A surface that mixes charged side chains, backbone polar groups and hydrophobic residues poses a chemical problem: a binder must displace water from all of them and offer each a suitable partner in return. Here that surface belongs to a PD-(D/E)XK nuclease domain-containing protein from Gammaproteobacteria, and the binder is a helical minibinder of 87 residues. Every structure and outcome reflects how a prediction model sees the interface, and none is a laboratory measurement.

Target sequence: MNGNEYADWVANYIKHNFGQRGLKIYREVSIGKSIIGKNRRVDVLVIDESQNLAVAIECKYQSTSGTVDEKIPYTLADTKAMQMDAYIAYGGGGFSKGVIHMLEASELACHAEPSENDILLYSQTRDTQELDQILAMRFGWWDVFTEGKLPL

Starting binder sequence: SKPVPDMPNPTEESVRELREKLKQMEEEMKQKVKALLEQIRNSKDITDEDERQSKLRKVKKKWKWFQQFFKKFRQQLKDLMAEVKAQ

Predicted structure:
Amino acid sequence: MNGNEYADWVANYIKHNFGQRGLKIYREVSIGKSIIGKNRRVDVLVIDESQNLAVAIECKYQSTSGTVDEKIPYTLADTKAMQMDAYIAYGGGGFSKGVIHMLEASELACHAEPSENDILLYSQTRDTQELDQILAMRFGWWDVFTEGKLPL
Amino acid sequence: SKPVPDMPNPTEESVRELREKLKQMEEEMKQKVKALLEQIRNSKDITDEDERQSKLRKVKKKWKWFQQFFKKFRQQLKDLMAEVKAQ
């Protein structure tokens, strides 16, 4: 799985599990300039038009050590500076220990891992709970919290 | 400005419904605190220090997200009550 395939998986995961809630999901959306003045494009944009709410999701995937690891501190800072609800979805196993600690501690980062061998099933698992929780929080899905589907 | 996709007419019934949901959320908060304390207690059984710290970081993050969600709900109730009082 590469970075584009992961971002596609994140978008389709959200559509499969939550699309019936009236969400519109877009890939690679231009949303102005980053903190260093470059064009800012988010990998996934999730919109609930009925509430006038939007969530931007930057997707970071690294199965083995690589260059994505080096971009995480910048990505966290840029995400925090956005003037909309923005998060990082991350997956794989190739991030360094220091970067994993940074992602795990950040309220702006959520772990979302595709199911082994069943990527196209978009199953909700323990490894996708953080993504489910930020969506429920931002879009106000009380049923997800009160029905015990997002344990601590 | 926020668009108004569904502008409810505030009523005493709407306020009562939100108050009942707030009570449910306060009870859920108590249960989540108990679950949090149990997960922290159970983390002492994890012998790998990196694994234990990872679990504790994840639990803390989920708790902060839940607190943000609860805070938004309380603010919505306050806003609705103010609207009903103004009528």

Each trial modifies the best binder so far, called the parent sequence, and is ranked against it.

## Trial 1: K58R

K58R, in the binder's second helix, leaves predicted binding unchanged and is not kept. Arginine rests against target Glu104 as lysine does, preserving a long, positive side chain beside an acid.

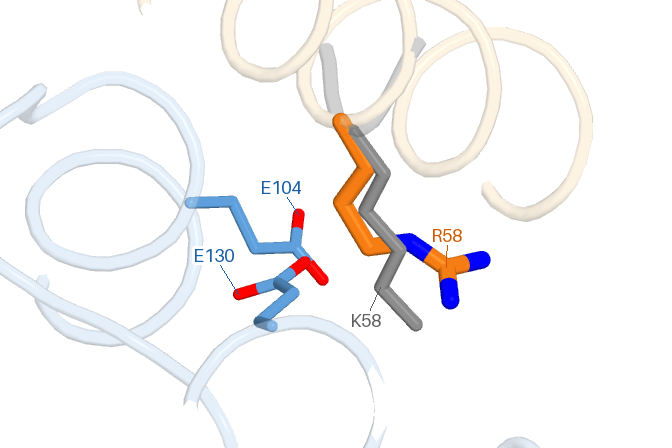
K58R near target Glu104 and Glu130, with the old side chain gray, the new one orange and target residues blue. Each close-up shows one of several predicted models, with close polar atoms joined by dashes; the description keeps to bonds found in a majority of the models.

## Trial 2: R57Q

The neighboring substitution R57Q ranks far lower. Binder Arg57 lies against target His101 and Glu104, forming a salt bridge with the latter. Neutral glutamine cannot form that ion pair, which may explain why the variant has no reliable placement.

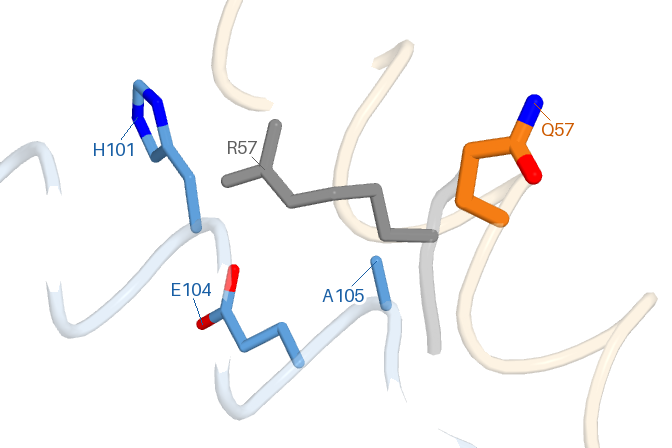
R57Q overlaid on the parent pose, near target His101 and Glu104.

## Trial 3: K61E

K61E is predicted to weaken binding greatly. Binder Lys61 hydrogen-bonds to the backbone of target Leu103, Glu104, Ser106 and Ala109, and pairs with Glu130. Glutamate cannot donate those bonds and probably repels the target acid. The resulting complex is uncertain.

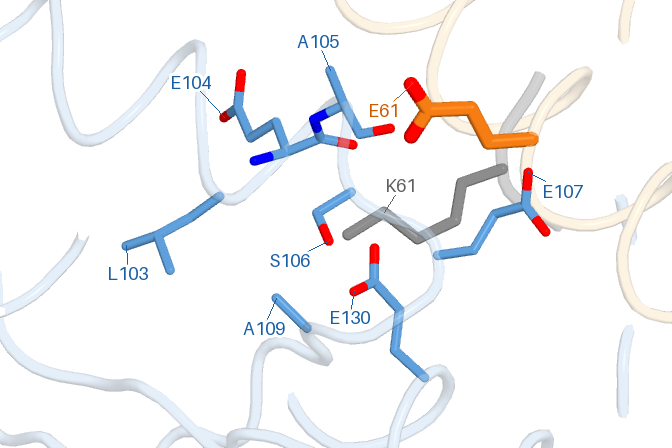
K61E overlaid on the parent pose, among target Leu103, Glu104, Ser106, Ala109 and Glu130.

## Trial 4: R57S

R57S comes out far behind in the prediction, without a dependable pose. Serine has neither the reach nor the charge that arginine presents to target His101 and Glu104. Since the longer glutamine also fares badly, polarity alone appears insufficient.

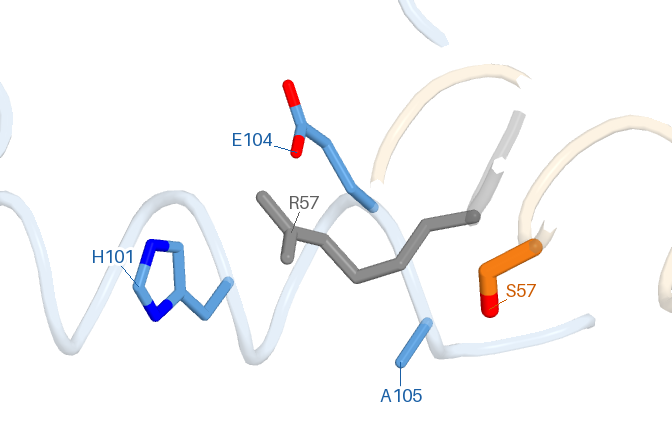
R57S overlaid on the parent pose, beside target His101 and Glu104.

## Trial 5: W63S and W65Q

Together, W63S and W65Q underperform severely in silico, leaving the interface unresolved. Binder Trp63 touches only target Leu152, whereas Trp65 hydrogen-bonds to the target's Glu107 backbone and nestles among residues including Cys110, Ile134 and Met137. Losing this more extensively packed ring is the likelier cause, although neither substitution is tested alone.

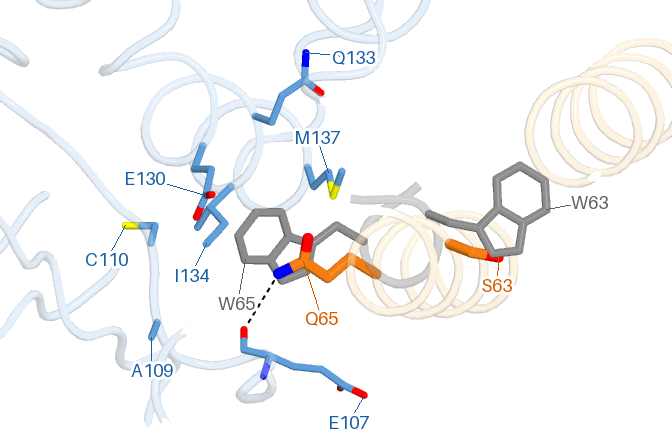
W65Q and W63S, with target Glu107, Cys110, Ile134 and Met137.

## Trial 6: P5L

P5L, in the binder's N-terminal loop, ranks higher and enters the parent sequence. Proline touches target Gln51, while leucine has no consistent partner. Elsewhere, binder Leu22 meets target Trp142, and binder Lys72 hydrogen-bonds to the backbone of target Arg138. The benefit may be indirect, arising from release of proline's backbone constraint.

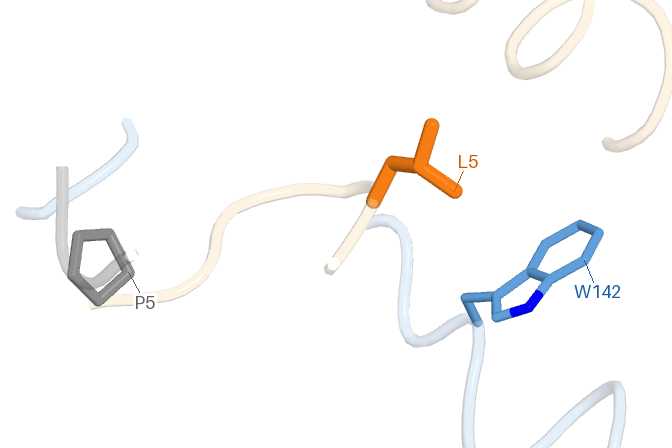
P5L and target Trp142, with the old binder overlaid on the new pose.

## Trial 7: F66L

With F66L, in the second helix, predicted binding is reduced. Phenylalanine contacts target Gln133, Phe145, Leu150 and Leu152, but leucine retains only Phe145. Binder Leu22 also leaves target Trp142, which gains a hydrogen bond from binder Glu28. The penalty may reflect this wider rearrangement as much as side-chain size.

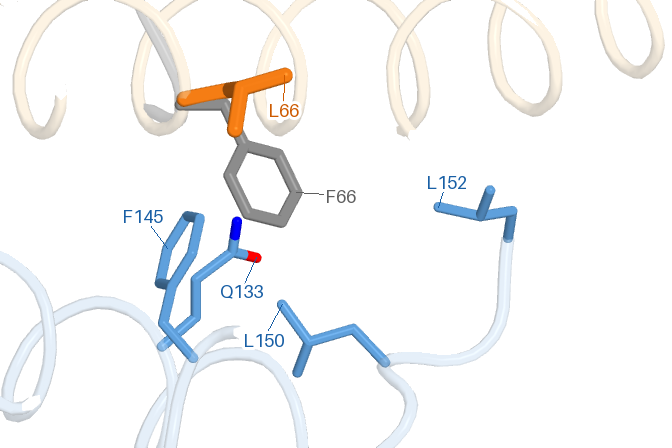
F66L among target Gln133, Phe145, Leu150 and Leu152.

## Trial 8: V4K and S54T

The combination of V4K and S54T ranks lower. In the binder's loop, lysine loses valine's contact with target Gly140. In the second helix, threonine touches target Glu104 without serine's hydrogen bond. Either loss could be responsible.

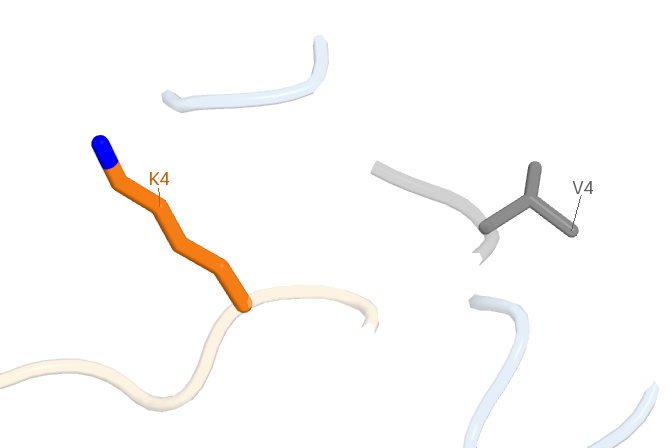
V4K, with no target residue near enough to be drawn.

## Trial 9: K61R and F69Y

K61R with F69Y falls far behind in the prediction. Arginine keeps the salt bridge to target Glu130 but exchanges the Glu104 backbone hydrogen bond for one to Tyr90. Tyrosine preserves much of phenylalanine's packing, losing target Ala136 and adding a hydrogen bond to the Trp142 backbone. These modest contact changes do not explain so large a drop.

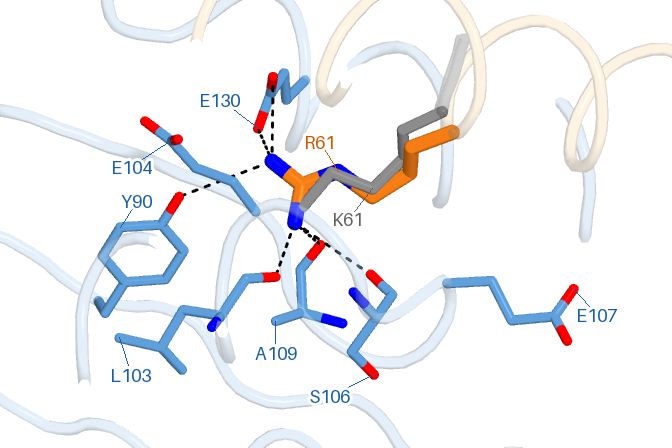
K61R near target Tyr90, Glu104 and Glu130.

## Trial 10: V33Y

V33Y, in the first helix, ranks about level with the parent sequence and is not retained. Valine touches target Leu152, whereas tyrosine finds no lasting partner, suggesting that this contact is dispensable.

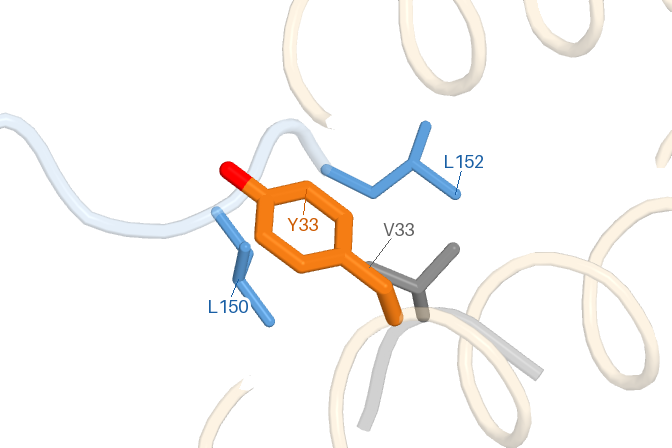
V33Y beside target Leu150 and Leu152.

## Trial 11: K72L and F73Q

K72L and F73Q jointly outperform the parent sequence in silico, and both are carried forward. Leucine gives up lysine's hydrogen bond and only grazes target Met137 and Arg138, while glutamine maintains phenylalanine's contact with target Trp142. Binder Leu36 and Lys62 gain contacts with target Leu152 and Gln133, respectively. Removing a positive charge near Arg138 may help, but the two substitutions cannot be separated.

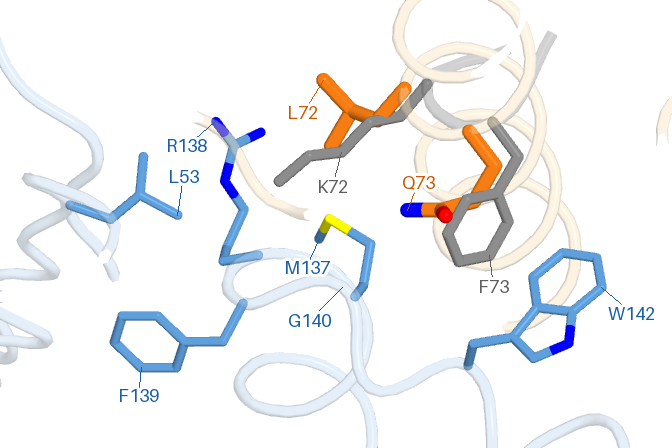
K72L and F73Q near target Met137, Arg138 and Trp142.

## Trial 12: F69D

F69D sharply reduces predicted binding, and the binder can no longer be placed with confidence. Its Phe69 normally covers target Met137, Gly140, Trp142 and Phe145. Burying a carboxylate in this largely nonpolar patch would probably cost hydration with little compensation.

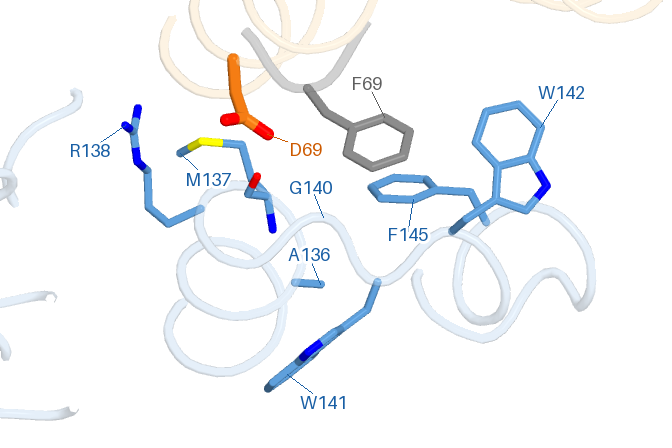
F69D overlaid on the parent pose, among target Met137, Gly140, Trp142 and Phe145.

## Trial 13: L36V

Predicted binding is unchanged by L36V, so the parent sequence stands. Both side chains reach target Leu152 from the first helix, and the smaller one appears sufficient.

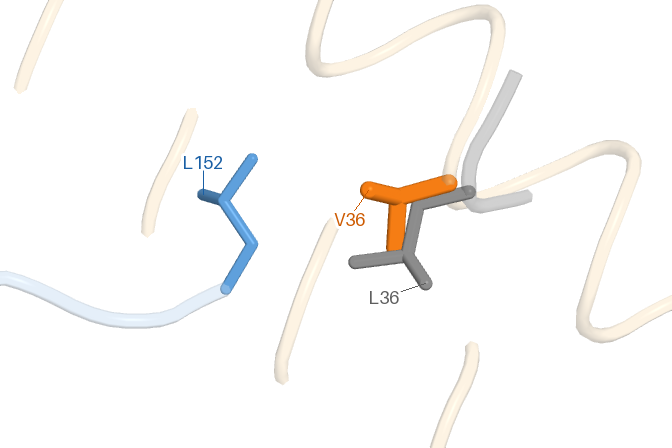
L36V beside target Leu152.

## Trial 14: F69I

F69I underperforms in silico. Isoleucine retains target Met137, Trp142 and Phe145 but loses Gly140, and first-helix contacts with target Trp142 and Leu152 lapse despite gains elsewhere. The penalty is milder than for aspartate, suggesting that hydrophobicity helps but a branched chain cannot fully replace the flat ring.

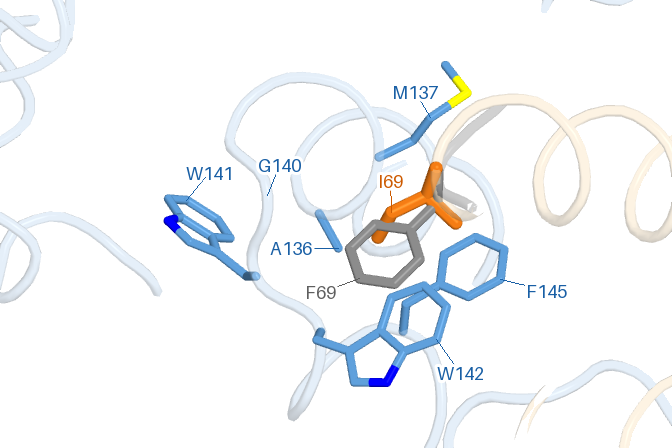
F69I among target Met137, Gly140, Trp142 and Phe145.

## Trial 15: F66G

F66G comes out ahead in the prediction and joins the parent sequence. Glycine surrenders phenylalanine's contacts with target Gln133 and Leu152 and scarcely reaches Phe145. However, binder Met29 now meets target Phe145, and binder Leu77 meets target Trp142. Removing the ring may let the helices settle differently, although leucine's earlier result shows that shrinking this residue does not always help.

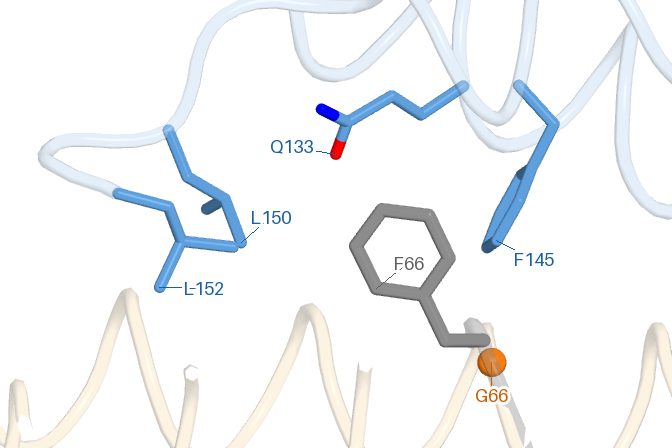
F66G near target Gln133, Phe145 and Leu152.

## Trial 16: G66I

G66I ranks about the same, so glycine stays. Isoleucine restores fuller contact with target Phe145, and binder Arg57 gains a hydrogen bond to target His101, but binder Lys21 and Leu77 leave target Trp142. Such gains and losses may cancel.

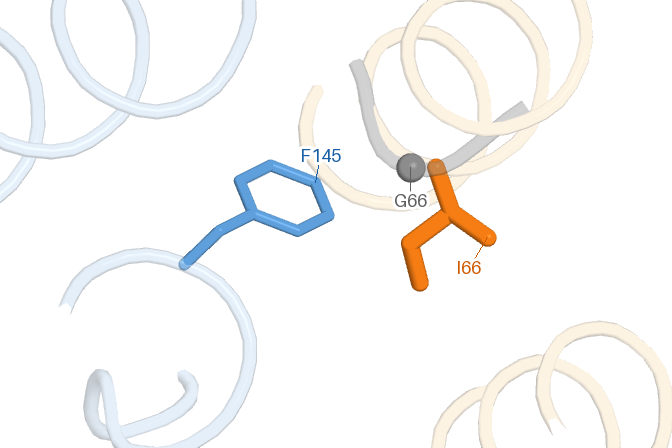
G66I beside target Phe145.

## Trial 17: K2T and R57Q

K2T with R57Q ranks far lower and yields no trustworthy pose. Binder Lys2, in the loop, has no regular partner, whereas Arg57 still pairs with target Glu104. Because R57Q alone caused a large drop earlier, it is the probable cause here.

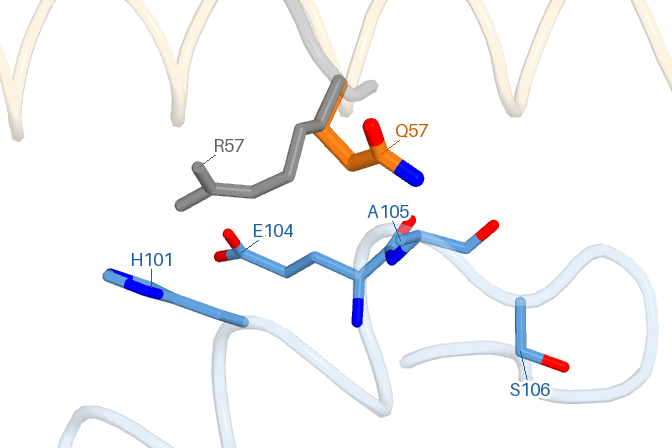
R57Q overlaid on the parent pose, near target His101, Glu104 and Ser106.

## The resulting interface

The best design carries P5L, F66G, K72L and F73Q, and ranks far higher than the starting binder.

Final binder sequence: SKPVLDMPNPTEESVRELREKLKQMEEEMKQKVKALLEQIRNSKDITDEDERQSKLRKVKKKWKWGQQFFKLQRQQLKDLMAEVKAQ

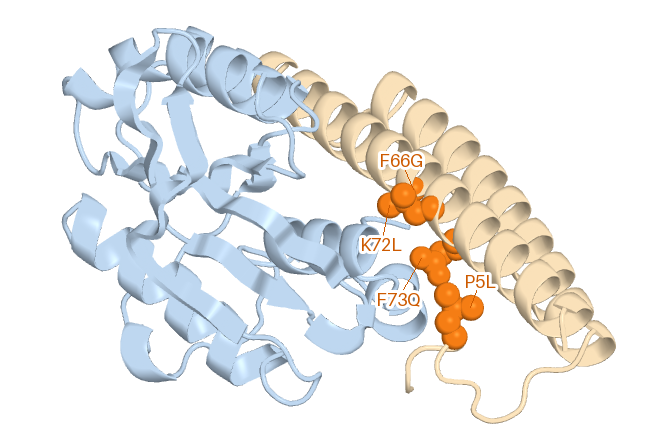
The final complex, with the target pale blue, the binder pale orange and side chains that differ from the start as orange spheres.

The predictions favor a binder whose second helix serves both an acidic region and a hydrophobic one. At the acidic region, they favor arginine at binder position 57, paired with target Glu104, and lysine at 61, which engages both the target backbone and Glu130. At the hydrophobic region, they favor phenylalanine at 69 and probably tryptophan at 65, both against target Met137. Binder Leu22, Met25, Met29 and Leu77 add nonpolar packing around target Trp142 and Phe145.

Around these anchors, the preferred binder has leucine over proline at 5, and Leu72 together with Gln73. Position 66 accepts glycine or isoleucine and follows no simple size rule, while 33, 36 and 58 tolerate the substitutions tried. The changes to avoid, according to the predictions, are neutralizing position 57, placing an acid at 61 or 69, and replacing the aromatic anchors with smaller side chains.